Design review of a nanobody against a two-component response regulator

The target was a two-component system DNA-binding response regulator from Gammaproteobacteria.

Target sequence: MARGEFREDLYYRLNVVSLKIPALAERTEDIPLLANHLLRQAAERHKPFVRAFSTDAMKRLMTASWPGNVRQLVNVIEQCVALTSSPVISDALVEQALEGENTGAANLC

Starting nanobody, numbered sequentially along the chain: QLQLVESGGGLVQAGGSMRLSCAASRNIFLYEVGWHRQAPGKQRELVAKIFLKRTDYADSVKGRFTISRDNTKNTVYLQMNSLKVEDTAVYYCAGIDLIDEPLYWGQGTQVTVSS

This is the structural model for those sequences.
Amino acid sequence: MARGEFREDLYYRLNVVSLKIPALAERTEDIPLLANHLLRQAAERHKPFVRAFSTDAMKRLMTASWPGNVRQLVNVIEQCVALTSSPVISDALVEQALEGENTGAANLC
Amino acid sequence: QLQLVESGGGLVQAGGSMRLSCAASRNIFLYEVGWHRQAPGKQRELVAKIFLKRTDYADSVKGRFTISRDNTKNTVYLQMNSLKVEDTAVYYCAGIDLIDEPLYWGQGTQVTVSS
Repeated sequence: MARGEFREDLYYRLNVVSLKIPALAERTEDIPLLANHLLRQAAERHKPFVRAFSTDAMKRLMTASWPGNVRQLVNVIEQCVALTSSPVISDALVEQALEGENTGAANLC
Repeated sequence: QLQLVESGGGLVQAGGSMRLSCAASRNIFLYEVGWHRQAPGKQRELVAKIFLKRTDYADSVKGRFTISRDNTKNTVYLQMNSLKVEDTAVYYCAGIDLIDEPLYWGQGTQVTVSS
């Protein structure tokens, strides 16, 4: 398992079971567990009054395409916590955070 | 950087049981963690993996092995029941961070099943 050894990656691809990270969009049933865990972590750090996503906010998270996979989910949730003044994150705030992540226009090279 | 340390291996008679532990140096909630094994002269093969509540197993161990985790202890377990001589191998713990996707390996623990 030497650093940079490509044989380890080929070995996993030849086995029936692999450690590849599946796309979050293919595992939408994981989103509530991931999102609530990430929300708790972000809230404990800076805004302990934040407690939950609204039902509509969670629905929006579950219907997003997540091209940035789990990294994008982390960023969206941290942004929601940073911007909220309410203990319950609204769907409008989730939508705003998703639009910022999906466009990326300000940061394109 | 994640460090993984396996323990619990040793000698056991066929038909017996053994539990392996994989202790992680940090919280592993956002990791997919798996157990692999390598018998002498064989290629390393995936035995079981776990992510959140999802588990998956190699056909050769289904019904006999159970993977589980305790996020409060940052530890993943492999409960091995009805052990067979062909289960003899060095067992390795591996983890992939779902965010940055680096792959981490433990040093391995020997499991020897005697007839």

All structures and binding effects described here were computed, and none should be taken as an experimental finding.

In the G34R+L52M+R54Q variant, the predicted interaction with the target was weakened. In the starting binder, G34 had no stable contact, L52 lay against target D30 and L34, and R54 formed salt bridges with target E29 and D30. The variant could not be placed reliably on the target, so the cause was unclear. The starting design remained the incumbent.

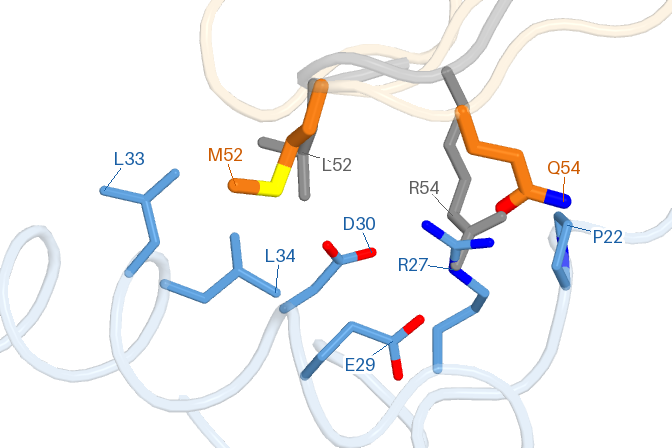
R54Q and L52M beside target R27, E29, D30 and L34, with old side chains in gray, new ones in orange and target residues in blue. Throughout, dashed lines are the polar contacts of just the one model drawn; the discussion ignores those that don't recur across predictions.

The F51Y+R54G+L98K variant was predicted to outperform the incumbent in binding. The binder shifted, with position 51 in CDR2 keeping target R27 and trading L34 for P22. Glycine gave up the salt bridges at 54, while K98 in CDR3 lay against target L34 and V70, presumably through its hydrocarbon stem. Binder E32 gained target I21 and P22 but came near the like charge of D30. No single replacement could be credited, and all three were carried forward.

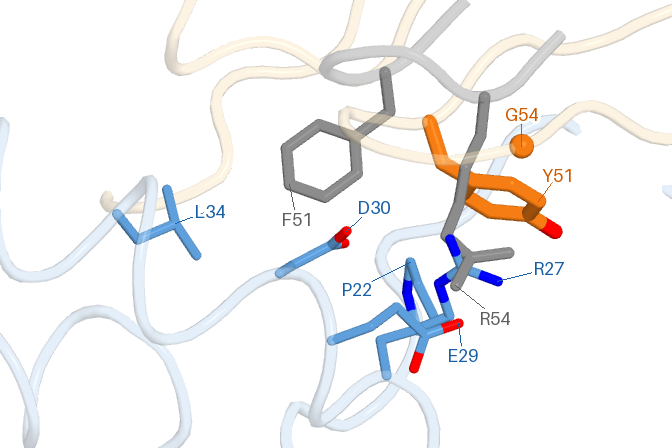
F51Y and R54G with target P22, R27, E29, D30 and L34.

For E32N+K53R+I99V, predicted affinity fell far below the incumbent's. The backbone of binder K53 had hydrogen-bonded to target R27 and D30, and that of I99 to target R71. Valine may have reached target V74 less well than isoleucine, but no dependable complex emerged to show it. The design was dropped.

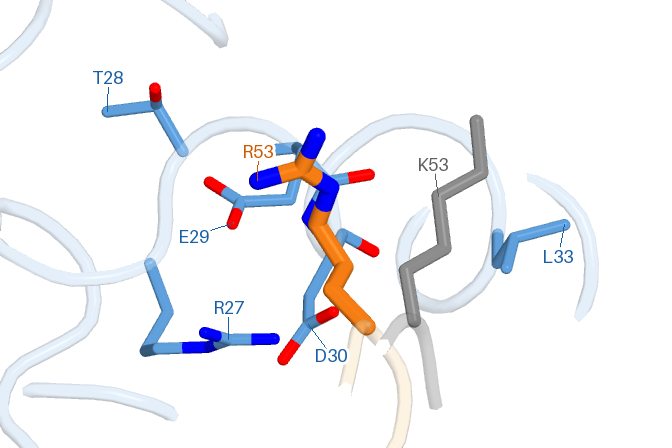
K53R overlaid on the earlier design's pose, near target R27, E29, D30 and L33.

G95I+I96V+K98L gave a much worse predicted binder and was also dropped. It added bulk at binder G95, which had grazed target L19, and shortened I96, which had rested on target L19 and I21. Either could have disturbed the seating of CDR3, though the variant's placement was too uncertain to tell.

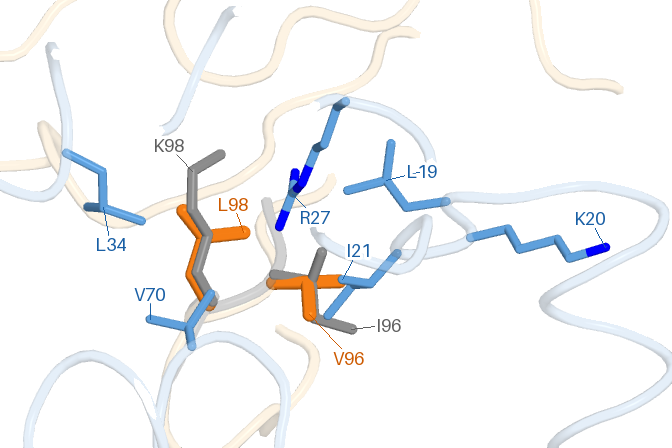
K98L and I96V with target L19, I21, L34 and V70.

With L30E+E101V+L103V in place, modelled binding was far weaker than for the incumbent, which stood. Binder L30 had sat against target H37 and L38, E101 against I21, and L103 at the edge of L19. A carboxylate at 30 plausibly suited that largely nonpolar contact poorly, but there was no reliable structure to check.

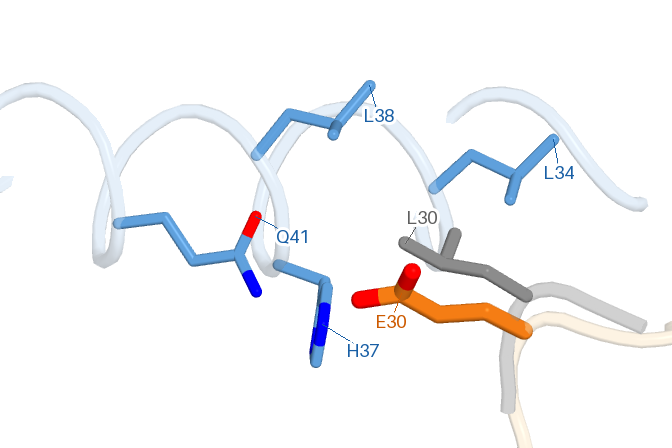
L30E overlaid on the earlier design's pose, near target L34, H37, L38 and Q41.

Introduced into the incumbent, E32L+G54R+K98L produced a predicted gain in binding. Binder L32 offered target L19 a nonpolar partner and removed the acid near target D30. R54 recovered its salt bridges to target E29 and D30, and L98 returned to target I21, although binder K53 lost its backbone hydrogen bonds. This new incumbent differed from the start only by E32L+F51Y, which supported that pair. It also showed that K98L could be accommodated in different company.

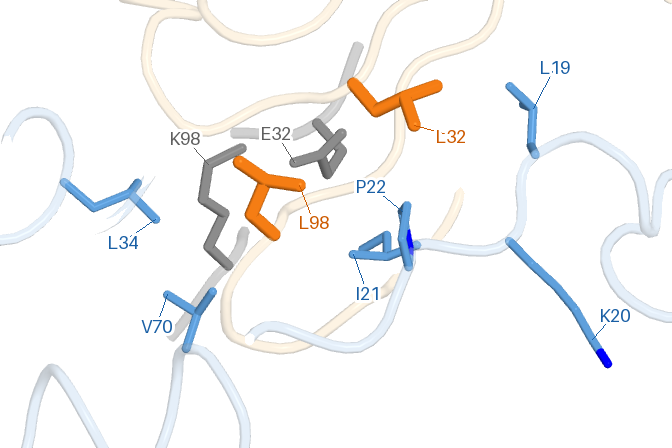
E32L and K98L with target L19, I21, P22, L34 and V70.

In the F29L+K49S+R54N variant, the computed interaction was greatly weakened. Binder L29 still met target H37, but S49 lost lysine's hydrogen bond to the backbone of target S18 and only brushed L19. N54 exchanged its salt bridges for a hydrogen bond to target R27, and the binder moved. The shorter side chains may together have lacked the reach to hold it in place. None was kept.

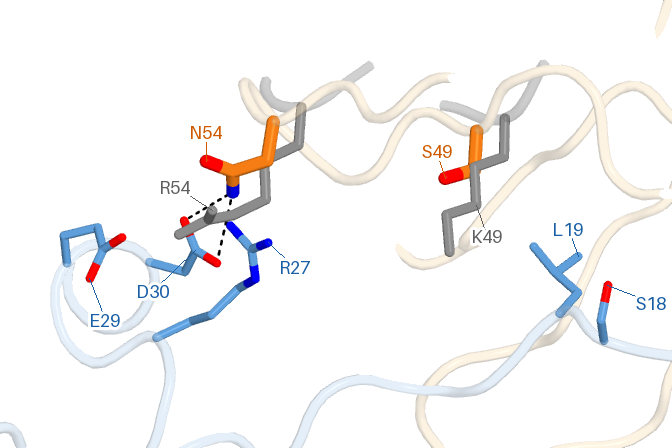
R54N and K49S with target S18, L19, R27, E29 and D30.

The Y51L+D56F+I96L variant's predicted binding surpassed the incumbent's. Binder L51 kept the contacts with target P22 and R27, so these needed no aromatic ring. L96 reached target L19 as well as I21, while nearby L98 gained target V70 and I99 regained its backbone hydrogen bond to target R71. A better-seated CDR3 was a plausible explanation, since F56 made no lasting contact. All three replacements were carried forward.

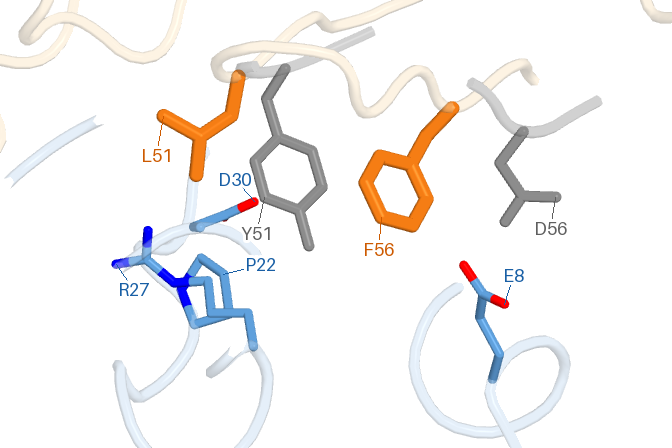
Y51L and D56F with target E8, P22, R27 and D30.

For K49D+F56R+D97V, expected affinity dropped steeply, and the incumbent stood. Binder K49 had leaned on target L19, whereas F56 had no steady partner and D97 only skimmed target I21. Putting a short acid against a leucine made K49D a reasonable suspect, but the variant had no trustworthy bound arrangement to confirm it.

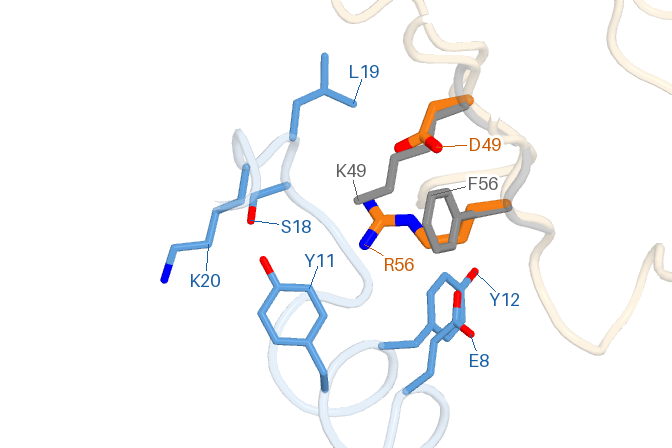
K49D and F56R overlaid on the earlier design's pose, near target E8, Y12, S18 and L19.

R54H+F56W+L98M gave a better predicted binder and became the incumbent. Binder M98 retained target I21 and V70 and added L34, suggesting that a longer, flexible side chain fitted this hydrophobic patch more fully. H54 made a hydrogen bond to target D30 in place of the salt bridges, which again appeared dispensable. Binder L32 also gained target I21, while W56 still found no stable partner.

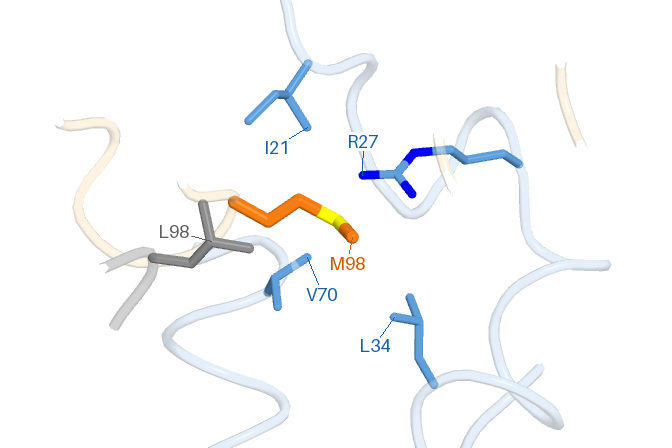
L98M with target I21, R27, L34 and V70.

With D97M+M98L+L103M in place, predicted binding was much weaker than for the incumbent. Leucine at binder position 98 lost target L34, position 103 moved from target V16 to S18 and L19, and position 97 stayed marginal. The result was consistent with a preference for M98, but these modest contact changes did not explain so large a loss. The design was set aside.

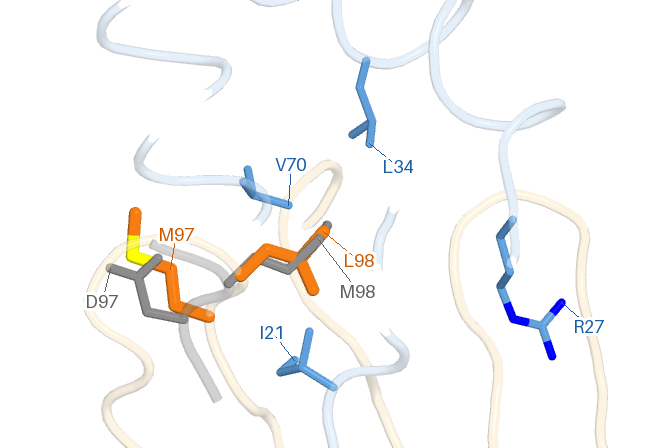
M98L and D97M with target I21, R27, L34 and V70.

Introduced into the incumbent, F29S+L32W+L52W produced a large loss in modelled binding and was not kept. Serine removed the binder ring that had covered L33, L34 and H37 on a target helix. The tryptophans replaced leucines already fitted against target L19 and I21 (position 32) and D30, L33 and L34 (position 52). Lost coverage and crowding were both plausible, although no convincing complex was obtained.

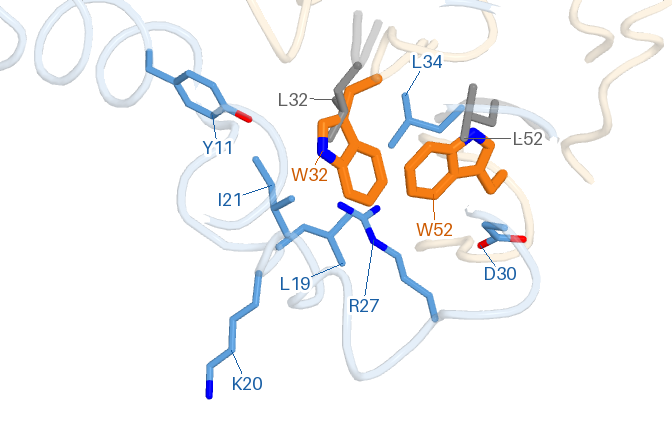
L52W and L32W with target L19, I21, D30 and L34.

In the F29H+H54K+I99E variant, the predicted interaction was sharply weakened, leaving the incumbent unchanged. Two hydrophobic binder contacts became polar or charged: F29 on the target helix and I99 on target V74. The nearness of target R71 might have seemed to invite an acid at 99, but its hydrogen bond had been to the backbone there. The variant's own contacts could not be established.

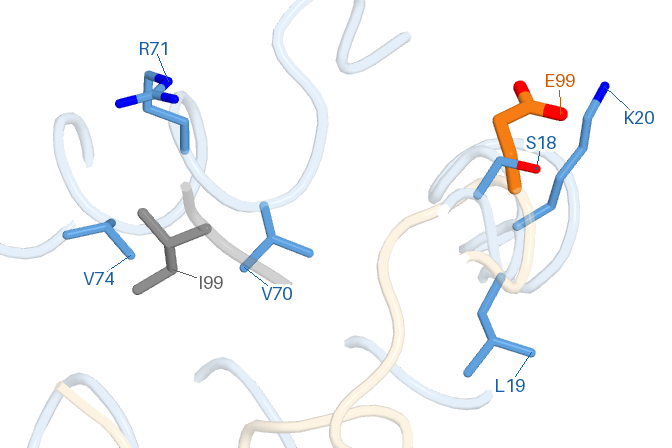
I99E overlaid on the earlier design's pose, near target V70, R71 and V74.

The F29R+L30F+E101S variant was predicted to underperform the incumbent by a wide margin. Binder F30 took over target L33, L34 and H37, while R29 only grazed L33. S101 had no stable contact, and I99 lost its backbone hydrogen bond to target R71. Supplying the ring from the neighboring position was not enough in this combination, which was dropped.

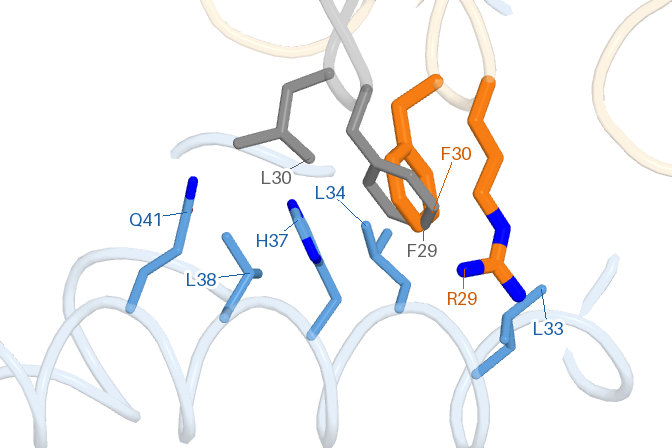
L30F and F29R with target L33, L34, H37 and L38.

For L51Y+H54R+M98L, computed affinity fell far below that of the incumbent, which was retained. Each replacement restored a residue from an earlier incumbent. Binder R54 regained its salt bridges but sat near the like charge of target R27, Y51 made only glancing contacts, and L98 lost target L34. The hydrogen bond from binder I99 to target R71 also disappeared. The salt bridges apparently could not offset a looser fit elsewhere.

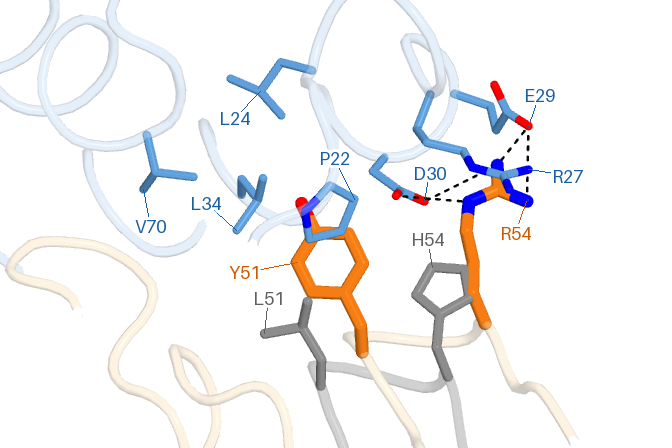
H54R and L51Y with target P22, R27, E29, D30 and L34.

F29R+L30G+L103F gave a far worse predicted binder and was discarded. It removed the hydrophobic CDR1 pair that had met target H37 and enlarged the binder residue facing target V16. The binding geometry was unresolved, but the loss matched the other designs that replaced F29.

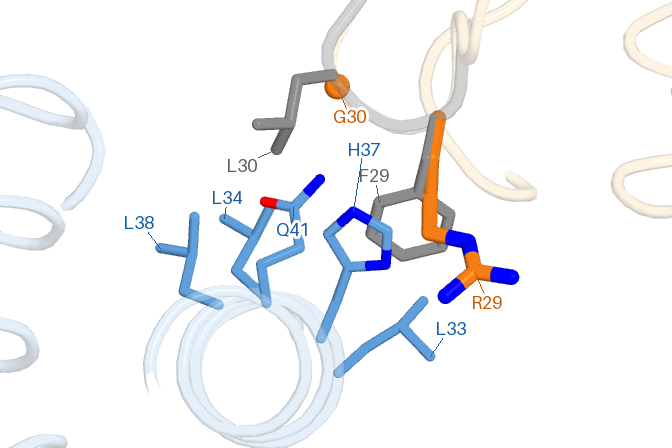
F29R and L30G overlaid on the earlier design's pose, near target L33, L34 and H37.

With L51Q+I99L+D100N in place, binding was expected to be much weaker than for the incumbent. Binder Q51 hydrogen-bonded to target R27, and L99 kept its backbone bond while touching target V70 and V74. Neutral N100, however, lost the salt bridge to target R71, and binder L30, L32 and M98 lost target H37, I21 and L34, respectively. The missing charge pair may have contributed, but it was not tested alone. The design was not kept.

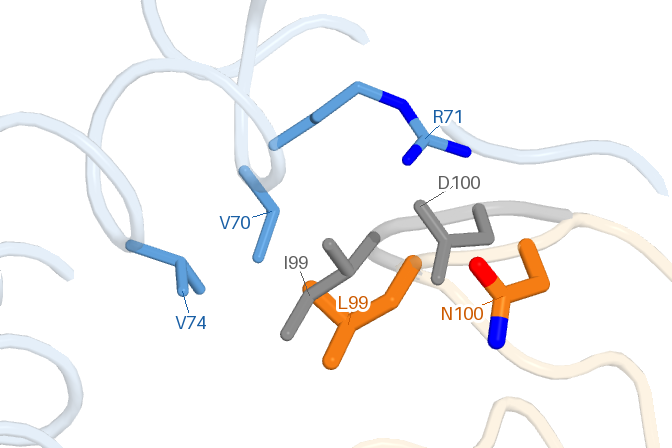
I99L and D100N with target V70, R71 and V74.

Introduced into the incumbent, F29L+L32P+H54F produced a large predicted loss in binding. In the binder, leucine offered less surface than F29, proline could have distorted the backbone facing target L19 and I21, and phenylalanine could not reproduce histidine's hydrogen bond to target D30. These remained inferences, because the variant could not be positioned with confidence.

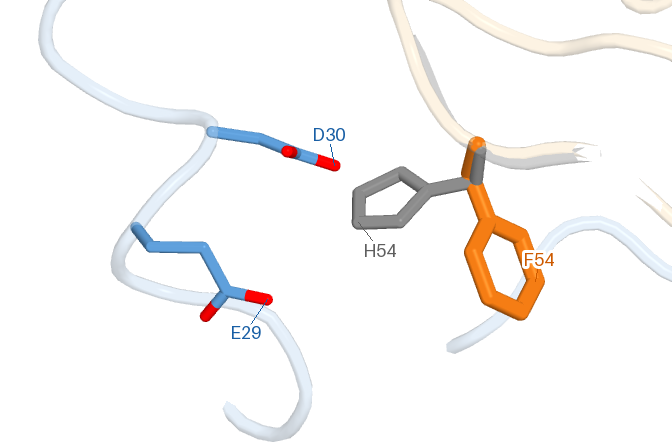
H54F overlaid on the earlier design's pose, near target E29 and D30.

The best design overall was therefore the incumbent established by R54H+F56W+L98M. It differed from the start by E32L+F51L+R54H+D56W+I96L+L98M, had a confidently modelled interface, and was predicted to bind far better.

Final sequence: QLQLVESGGGLVQAGGSMRLSCAASRNIFLYLVGWHRQAPGKQRELVAKILLKHTWYADSVKGRFTISRDNTKNTVYLQMNSLKVEDTAVYYCAGLDMIDEPLYWGQGTQVTVSS

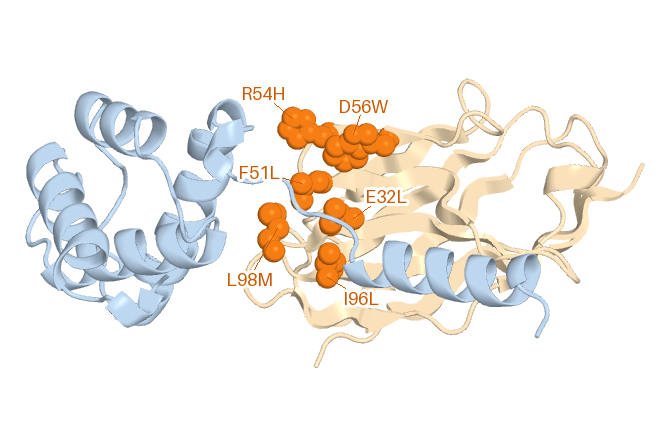
The final complex, with the target in pale blue, the binder in pale orange and side chains that differ from the start as orange spheres.

The predictions favored a mostly hydrophobic binder surface built from medium-sized side chains: L32 and L96 on target L19 and I21, M98 across target I21, L34 and V70, and I99 on target V74. Binder F29, supported by L30 and L52, covered the target helix around L33, L34 and H37, and binder L51 met target P22 and R27. Binder H36 and K49 added contact with target L19, as L103 did with target V16. The favored polar contacts joined binder D100 and the I99 backbone to target R71, and binder H54 to target D30. Position 54 did not need a positive charge, and contacts offered no explanation for W56.

The predictions disfavored designs that replaced binder F29, shortened K49, neutralized D100, put acids at 30 or 99, or introduced tryptophan at 32 and 52 or proline at 32. Because every design combined several replacements, these preferences were better supported as combinations than as rules for any single position.